Tuning a nanobody against a helix-turn-helix protein

The target was a helix-turn-helix domain-containing protein from Burkholderiaceae, and the binder was a nanobody, numbered sequentially along its chain.

Target sequence: MQTLDKPTVCEQLAISERTLDGWVREGRFPPPVRVGKRCYWAAEAIQTWYAAQFAAQLAFNPSLGRRPTGVPASTKQKTR

Starting nanobody: QVQLVESGGGLVQAGDSLRLSCAASGRGFTILDMAWFRQAPGKEREFVAAISMSFDNTYYADSVRGRFTISKDNAKNTVNLRMNSLKSEDTAIYYCAAFARRKGSDDSDLNPDDYWGQGTQVTVSS

Co-folded model of the target and the binder:
């Protein structure tokens, strides 16, 4: 199982450590496993989280002023 | 600012293959995702395929799954769309999109900003 430390996660997401800590604290990002003062994430947990966020991003982008059509169904259940 | 340049469009016959490319550039930005959208005459723009630049996840609209393949070259911030078994229904202007953040962002938004290319025409004749 591949793991990533906090600096690596921040680099991959292009965010500061402050932002990442806030996302974890608010329940918007998977919590780390802590080993002493270091934080580690399973790469697969981040990939799963990212896939869910990306699907939602593709469905809606307010910078366009208009939603693109034909975006795949969200990974979250939205219809019966 | 992130700039996108698409290439590879053209006129082909049904059943043929075509390869589209898109290169993204933007100093001080990280390209998080790249995607292809298309717009046929008289229709709304629709999603085609996307790829995560950091996590290797790929996504396809149902109408192209199994026929189109998206791939990336992180060293050049480039994505390619190989379109196999083309149909007349695939005729459209294909737009490249990139989703990017300024490096080290303190922005709490989960959604990066979007950037769009000018489009490249793909025409599939029967």
């Amino acid at each position: 199982m591949q793991t990533l430390d906090k600096p690596t996660v921040c680099e991959q997401l292009a965010i500061s450590e402050r932002t990442l800590d806030g996302w974890v604290r608010e329940g918007r990002f998977p919590p780390p496993v802590r080993v002493g003062k270091r934080c580690y994430w399973a790469a697969e947990a981040i990939q799963t989280w990212y896939a869910a966020q990306f699907a939602a991003q593709l469905a809606f982008n307010p910078s366009l002023g208009r939603r693109p059509t034909g975006v795949p169904a969200s990974t979250k259940q939205k219809t019966r | 600012q992130v700039q996108l340049v698409e290439s590879g469009g053209g006129l082909v016959q049904a059943g043929d293959s075509l390869r589209l490319s898109c290169a993204a550039s933007g100093r001080g930005f990280t390209i998080l995702d790249m995607a292809w959208f298309r717009q046929a005459p008289g229709k709304e723009r629709e999603f085609v395929a996307a790829i995560s630049m950091s996590f290797d996840n790929t996504y396809y609209a149902d109408s192209v799954r199994g026929r189109f393949t998206i791939s990336k070259d992180n060293a050049k911030n480039t994505v390619n769309l190989r379109m196999n078994s083309l149909k007349s229904e695939d005729t459209a202007i294909y737009y490249c999109a990139a989703f990017a953040r300024r490096k080290g962002s303190d922005d709490s938004d989960l959604n990066p900003d979007d950037y769009w290319g000018q489009g490249t025409q793909v025409t599939v004749s029967s």

The starting design used all three CDR loops and part of its framework. Its Leu32, Asp33 and Phe55 gathered around target Tyr50, while its Ala50, Tyr59 and Phe99 covered target Phe54. CDR3 ran along target residues 13 to 19 and placed Leu110 against the target's Trp23, Arg28 and Trp49. Framework residues Phe37 and Phe47 met target Leu58.

All structures and outcomes here were computed predictions, untested by experiment. Each round made replacements in the best design so far, called the reference.

Once F55Y/S108R was made in round 1, the predicted interaction was strengthened. In CDR2, Tyr55 lost the phenylalanine's contact with target Leu13 but kept the others and added a hydrogen bond to target Gln12. In CDR3, Arg108 retained the serine's backbone hydrogen bonds and formed a salt bridge with target Glu26, despite lying near the like-charged target Arg25. The pose shifted, and either new polar contact could have helped. Both replacements entered the reference.

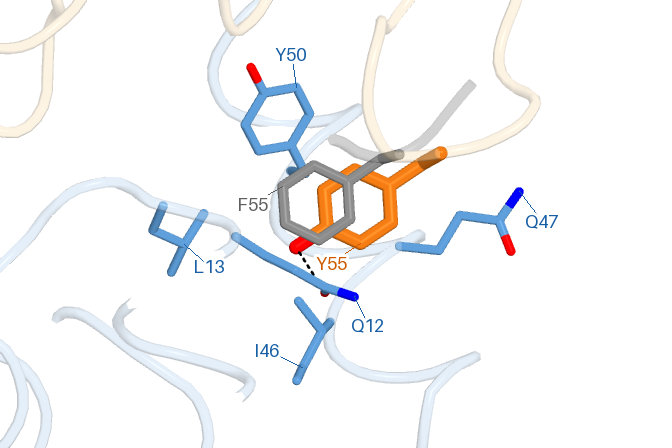
F55Y beside target Gln12, Gln47 and Tyr50, with the old side chain gray, the new one orange and target residues blue. Each close-up shows one of several predicted models, with close polar atoms joined by dashes; the text goes by what most predictions agree on, which may be fewer bonds.

In round 2, L32D/L110D was expected to bind far more weakly than the reference. Leu32 in CDR1 had rested against target Leu13, and Leu110 against target Trp23, Arg28 and Trp49. The variant had no reliable pose. Carboxylates are costly to bury against such largely nonpolar surfaces, though either replacement could have been responsible.

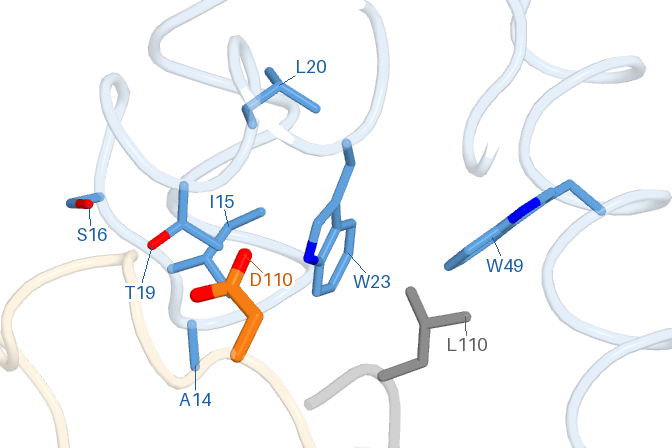
L110D overlaid on the earlier pose, near target Thr19, Trp23 and Trp49.

What L110Y/P112E did in round 3 was reduce predicted binding sharply, leaving the placement uncertain. Tyrosine may have been too bulky for the leucine's site by the target tryptophans. Pro112 had no consistent target contact in the reference, but exchanging it for glutamate could also have loosened CDR3.

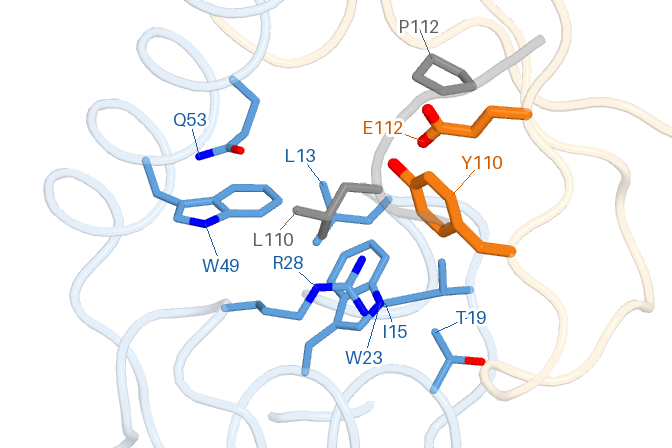
L110Y/P112E overlaid on the earlier pose, near target Trp23, Arg28 and Trp49.

Relative to the reference, L32F/A50K in round 4 made the predicted interaction much weaker. A larger ring replaced the leucine beside target Leu13, and a long, charged lysine replaced the small CDR2 alanine against target Phe54. No dependable pose emerged, and crowding at either site was plausible.

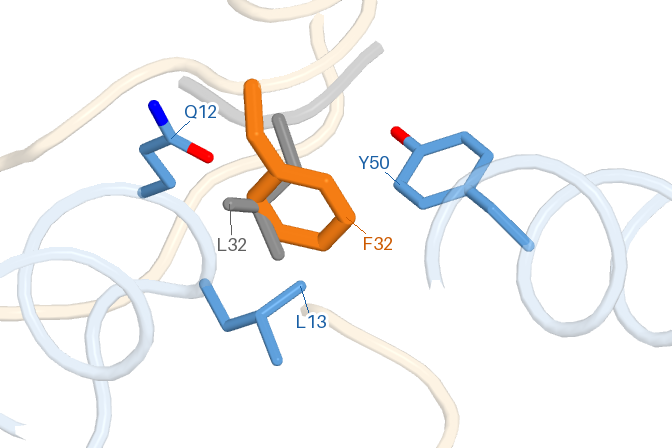
L32F with target Gln12, Leu13 and Tyr50.

With L32R/D33F/R101S in round 5, the predicted interaction was severely undermined and the pose became uncertain. The replacements put a charge beside target Leu13 and removed Asp33's hydrogen bond to target Tyr50. They also shortened CDR3's Arg101, which had bonded to the target's Leu13 backbone and lain along its Ala14 and Ile15. These effects could not be separated.

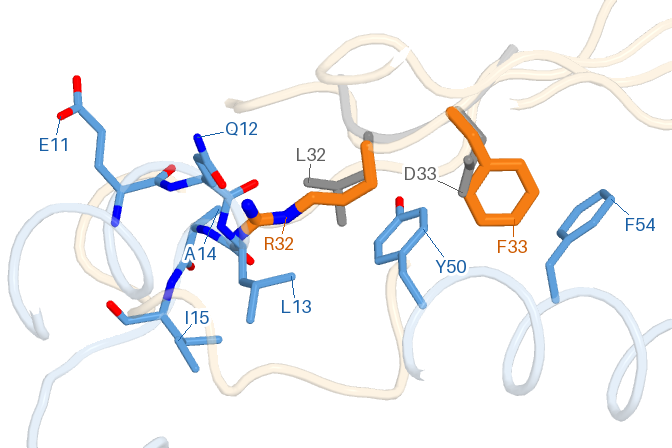
L32R and D33F overlaid on the earlier pose, near target Leu13, Tyr50 and Phe54.

The R101Y variant of round 6 was predicted to bind far more weakly than the reference. This single replacement was enough to lose a credible pose. Arginine's flexible stem and hydrogen-bonding tip apparently fitted target residues 13 to 15 in a way that a rigid ring could not.

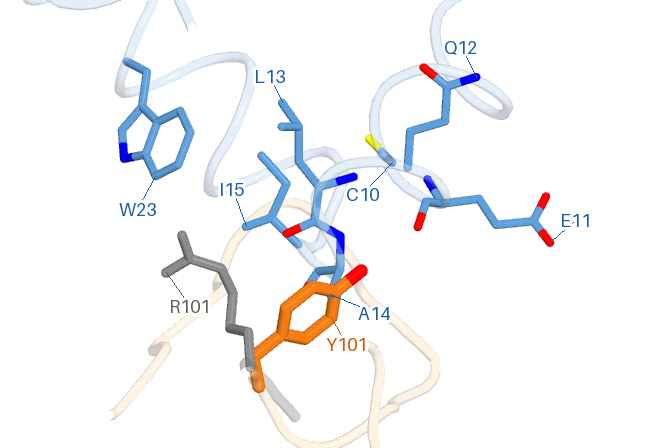
R101Y overlaid on the earlier pose, near target Leu13, Ala14 and Ile15.

In round 7, R101S/D106Q/R108H greatly reduced predicted binding, and the nanobody could not be placed reliably. Besides removing Arg101, it altered Asp106, which had hydrogen-bonded to target Ser16, and gave up the arginine paired with target Glu26. Any of these CDR3 changes might have contributed.

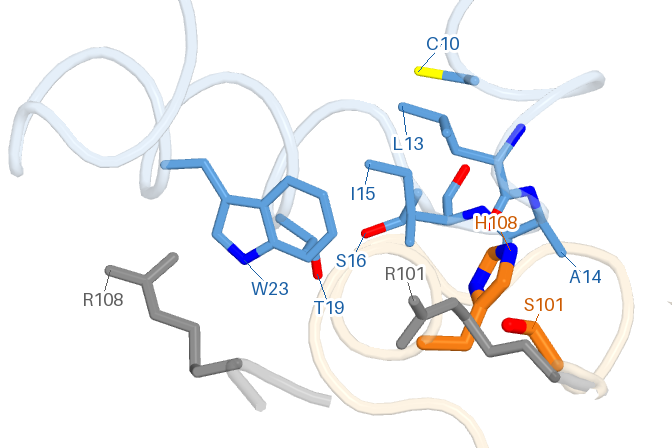
R101S and R108H overlaid on the earlier pose, near target Leu13, Ile15 and Trp23.

Compared with the reference, N57Y/D107N in round 8 made the predicted interaction weaker. Asn57 in CDR2 had hydrogen-bonded to target Gln47; the tyrosine bonded to that residue's backbone and also reached target Ala51. Binder position 107 only grazed target Thr19 before and after. The pose shifted, but the contacts did not explain the decline.

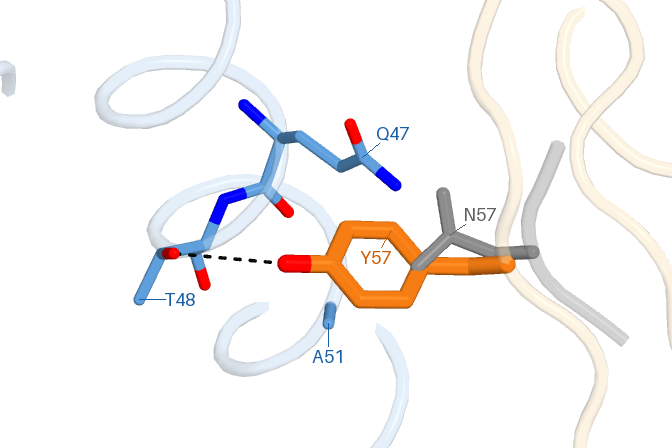
N57Y with target Gln47, Thr48 and Ala51.

Once K103L/S105L was made in round 9, the predicted interaction was badly undermined, with no trustworthy pose. In CDR3, Lys103 had merely brushed target Ala14, whereas Ser105 had made backbone hydrogen bonds with target Ala14, Ser16 and Thr19. A leucine may have obstructed that close approach, although neither replacement was tested alone.

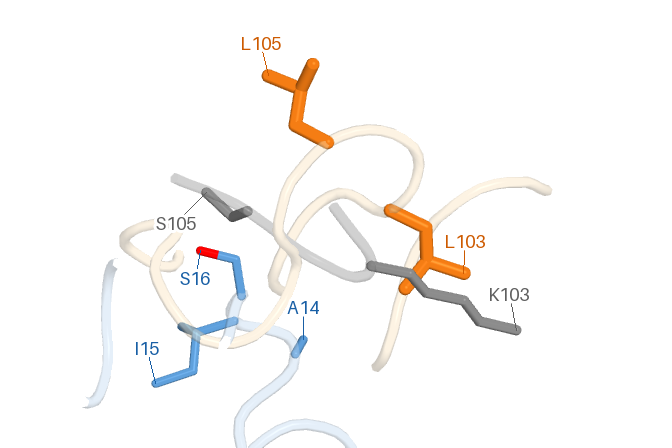
K103L/S105L overlaid on the earlier pose, near target Ala14, Ile15 and Ser16.

The D107T variant of round 10 was expected to bind more strongly than the reference. Where the aspartate had hardly reached target Thr19, the threonine's backbone hydrogen-bonded to target Thr19 and Trp23. Neighboring binder residues lost some backbone bonds, while Phe37 and Phe99 gained contact with target Leu64. The uncharged, branched side chain probably helped by reseating the loop. D107T joined the reference.

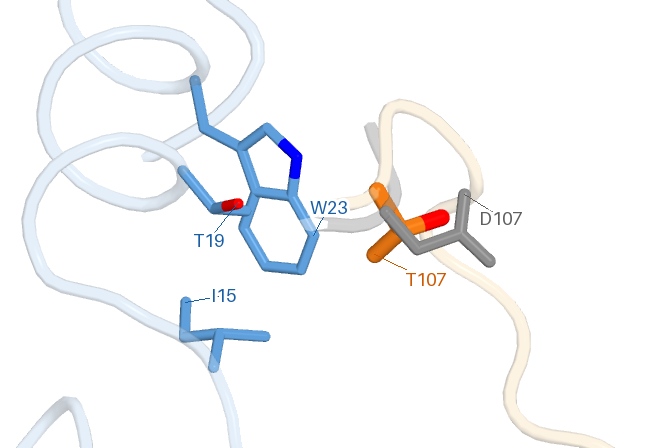
D107T with target Ile15, Thr19 and Trp23.

What S52T did in round 11 was cut predicted binding steeply. Ser52 in CDR2 had sat against target Tyr50, and the threonine variant found no convincing pose. Since threonine keeps the hydroxyl and adds only a methyl group, the site probably had little spare room.

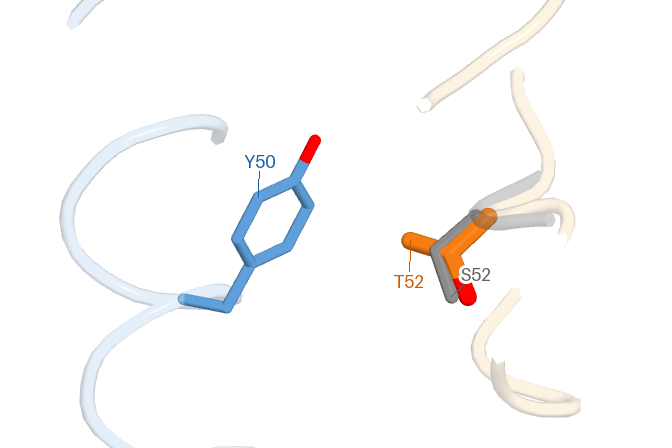
S52T overlaid on the earlier pose, beside target Tyr50.

Relative to the reference, R108I in round 12 made the predicted interaction far weaker and the pose unreliable. Arg108's only steady contact by then was a backbone hydrogen bond to target Arg28, so the contacts offered little explanation. A branched, nonpolar residue may have distorted the loop or suited its charged surroundings poorly.

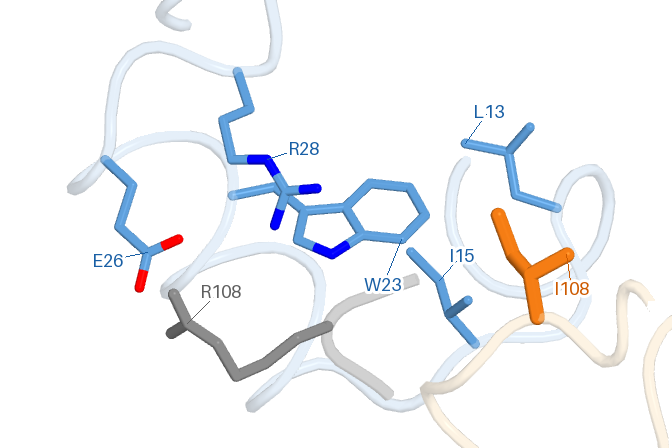
R108I overlaid on the earlier pose, near target Trp23, Glu26 and Arg28.

With R101L/S105A in round 13, the predicted interaction was heavily undermined, and no firm placement was found. Leucine could not reproduce Arg101's hydrogen bond to the target Leu13 backbone. Alanine could in principle keep Ser105's backbone bonds, but lacked its hydroxyl. The result fitted a need for arginine at 101 without isolating it.

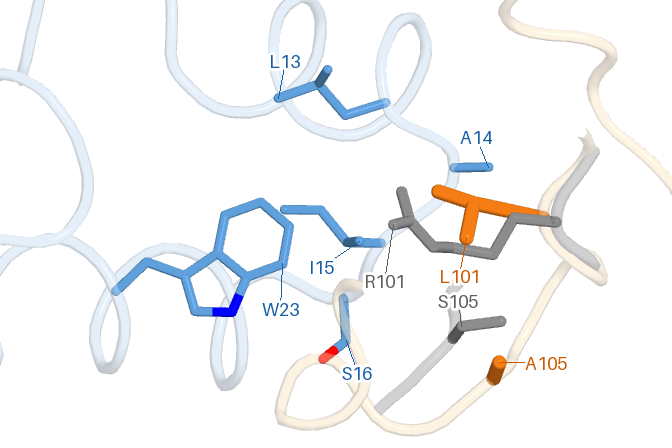
R101L/S105A overlaid on the earlier pose, near target Leu13, Ala14 and Ser16.

In round 14, D56Y/K103I/N111Q was predicted to bind much more weakly than the reference. CDR2 position 56 still made no steady contact, and position 103 still only skimmed target Ala14. In CDR3, Gln111 touched target Gln57 but lost the asparagine's hydrogen bond to it. The pose shifted, costing Asp106 its bond to target Ser16 and Leu110 its contact with target Trp49, which suggested a less well seated CDR3.

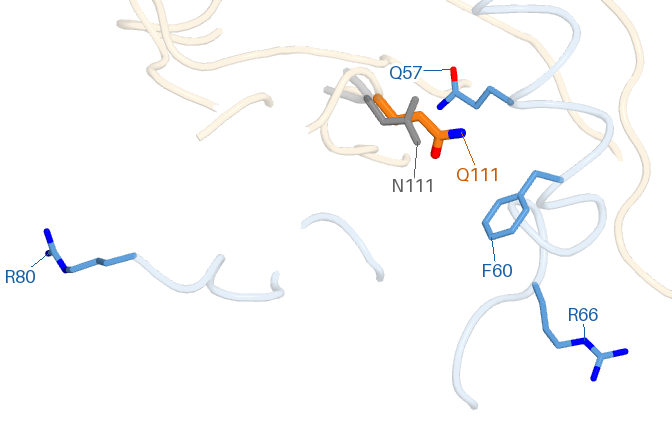
N111Q with target Gln57, Phe60 and Arg66.

What T30V/D33G/T58L did in round 15 was improve predicted binding. In CDR1, Val30 kept the threonine's contact with target Ala14, while Gly33 gave up the hydrogen bond to target Tyr50. In CDR2, the new Leu58 reached target Thr79 and Arg80, where threonine had made no steady contact. As the pose shifted, framework Phe37 met target Leu58 and Pro68, and framework Glu46 met target Thr69. Broader contact with the target's tail may have explained the gain. All three replacements were carried forward, with none individually credited.

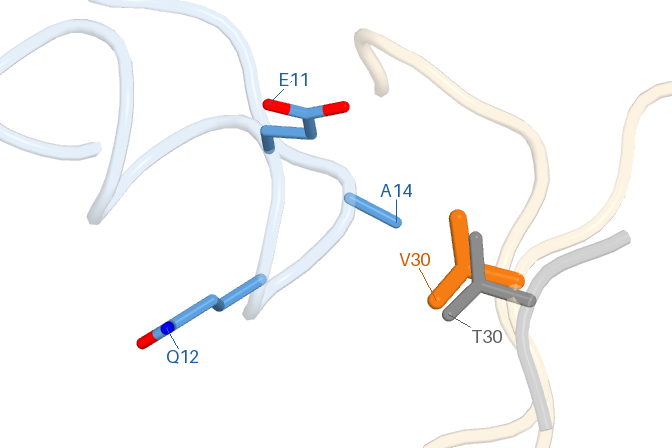
T30V with target Glu11, Gln12 and Ala14.

Against this reference, D114Y in round 16 made the predicted interaction much weaker. Asp114 in CDR3 had only grazed target Pro62, whereas the tyrosine lay against target Gln57 and bonded to its backbone. However, the pose moved, and the framework lost contacts with target Leu58, Pro68 and Thr69. Those losses apparently outweighed the local gain.

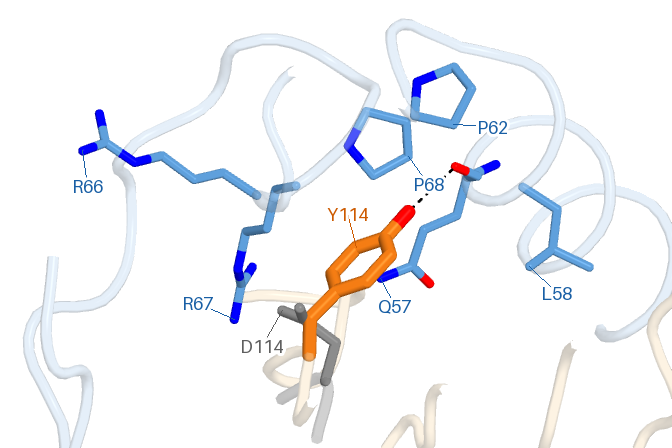
D114Y with target Gln57, Pro62 and Pro68.

Once L110F was made in round 17, the predicted interaction was greatly undermined. The ring kept the leucine's contacts with target Trp23 and Trp49, left Arg28 and reached Tyr50, Gln53 and Phe54. The pose shifted and framework contacts with target Pro68 and Thr69 disappeared, suggesting that the extra bulk disturbed the wider fit.

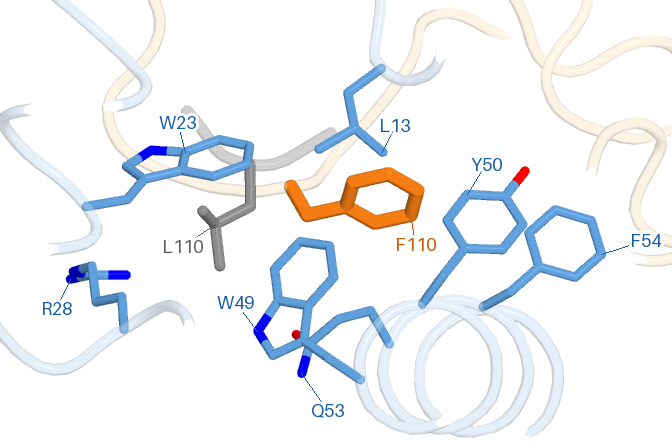
L110F with target Trp23, Trp49 and Phe54.

The best design was therefore the one from round 15, carrying T30V/D33G/F55Y/T58L/D107T/S108R. It had a confidently modelled interface and was predicted to bind far better than the start.

Final nanobody: QVQLVESGGGLVQAGDSLRLSCAASGRGFVILGMAWFRQAPGKEREFVAAISMSYDNLYYADSVRGRFTISKDNAKNTVNLRMNSLKSEDTAIYYCAAFARRKGSDTRDLNPDDYWGQGTQVTVSS

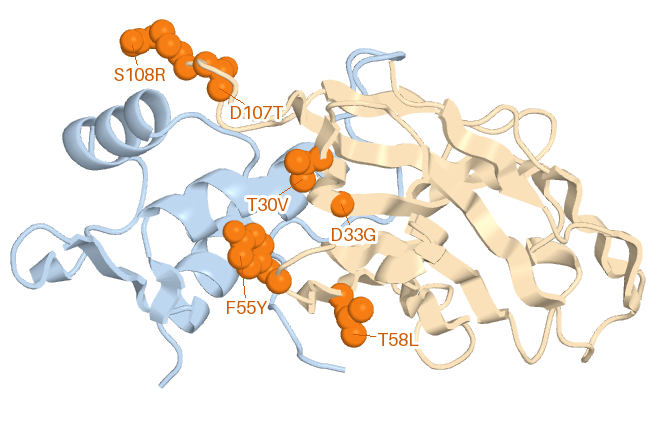
The final complex, with the target pale blue, the binder pale orange and changed side chains as orange spheres.

For this target, the predictions favored nonpolar cover of its Leu13, Tyr50, Phe54 and Leu58, supplied by binder Leu32, Ala50, Tyr59, Phe99 and the framework phenylalanines, with a small serine at 52. They favored a CDR3 held along target residues 13 to 19 by Arg101, Ser105, Asp106 and an uncharged Thr107, with arginine at 108 near target Glu26 and leucine at 110 against the tryptophans. Tyr55 and the binder's Val30, Gly33 and Leu58 were supported only as parts of combinations. The changes to avoid were replacing Arg101, adding bulk at 52 or 110, putting isoleucine at 108, and gaining local contacts at the expense of the framework's hold on the target's tail. Charges at the nonpolar positions 32, 50 and 110 also fared poorly in prediction, though always alongside other replacements.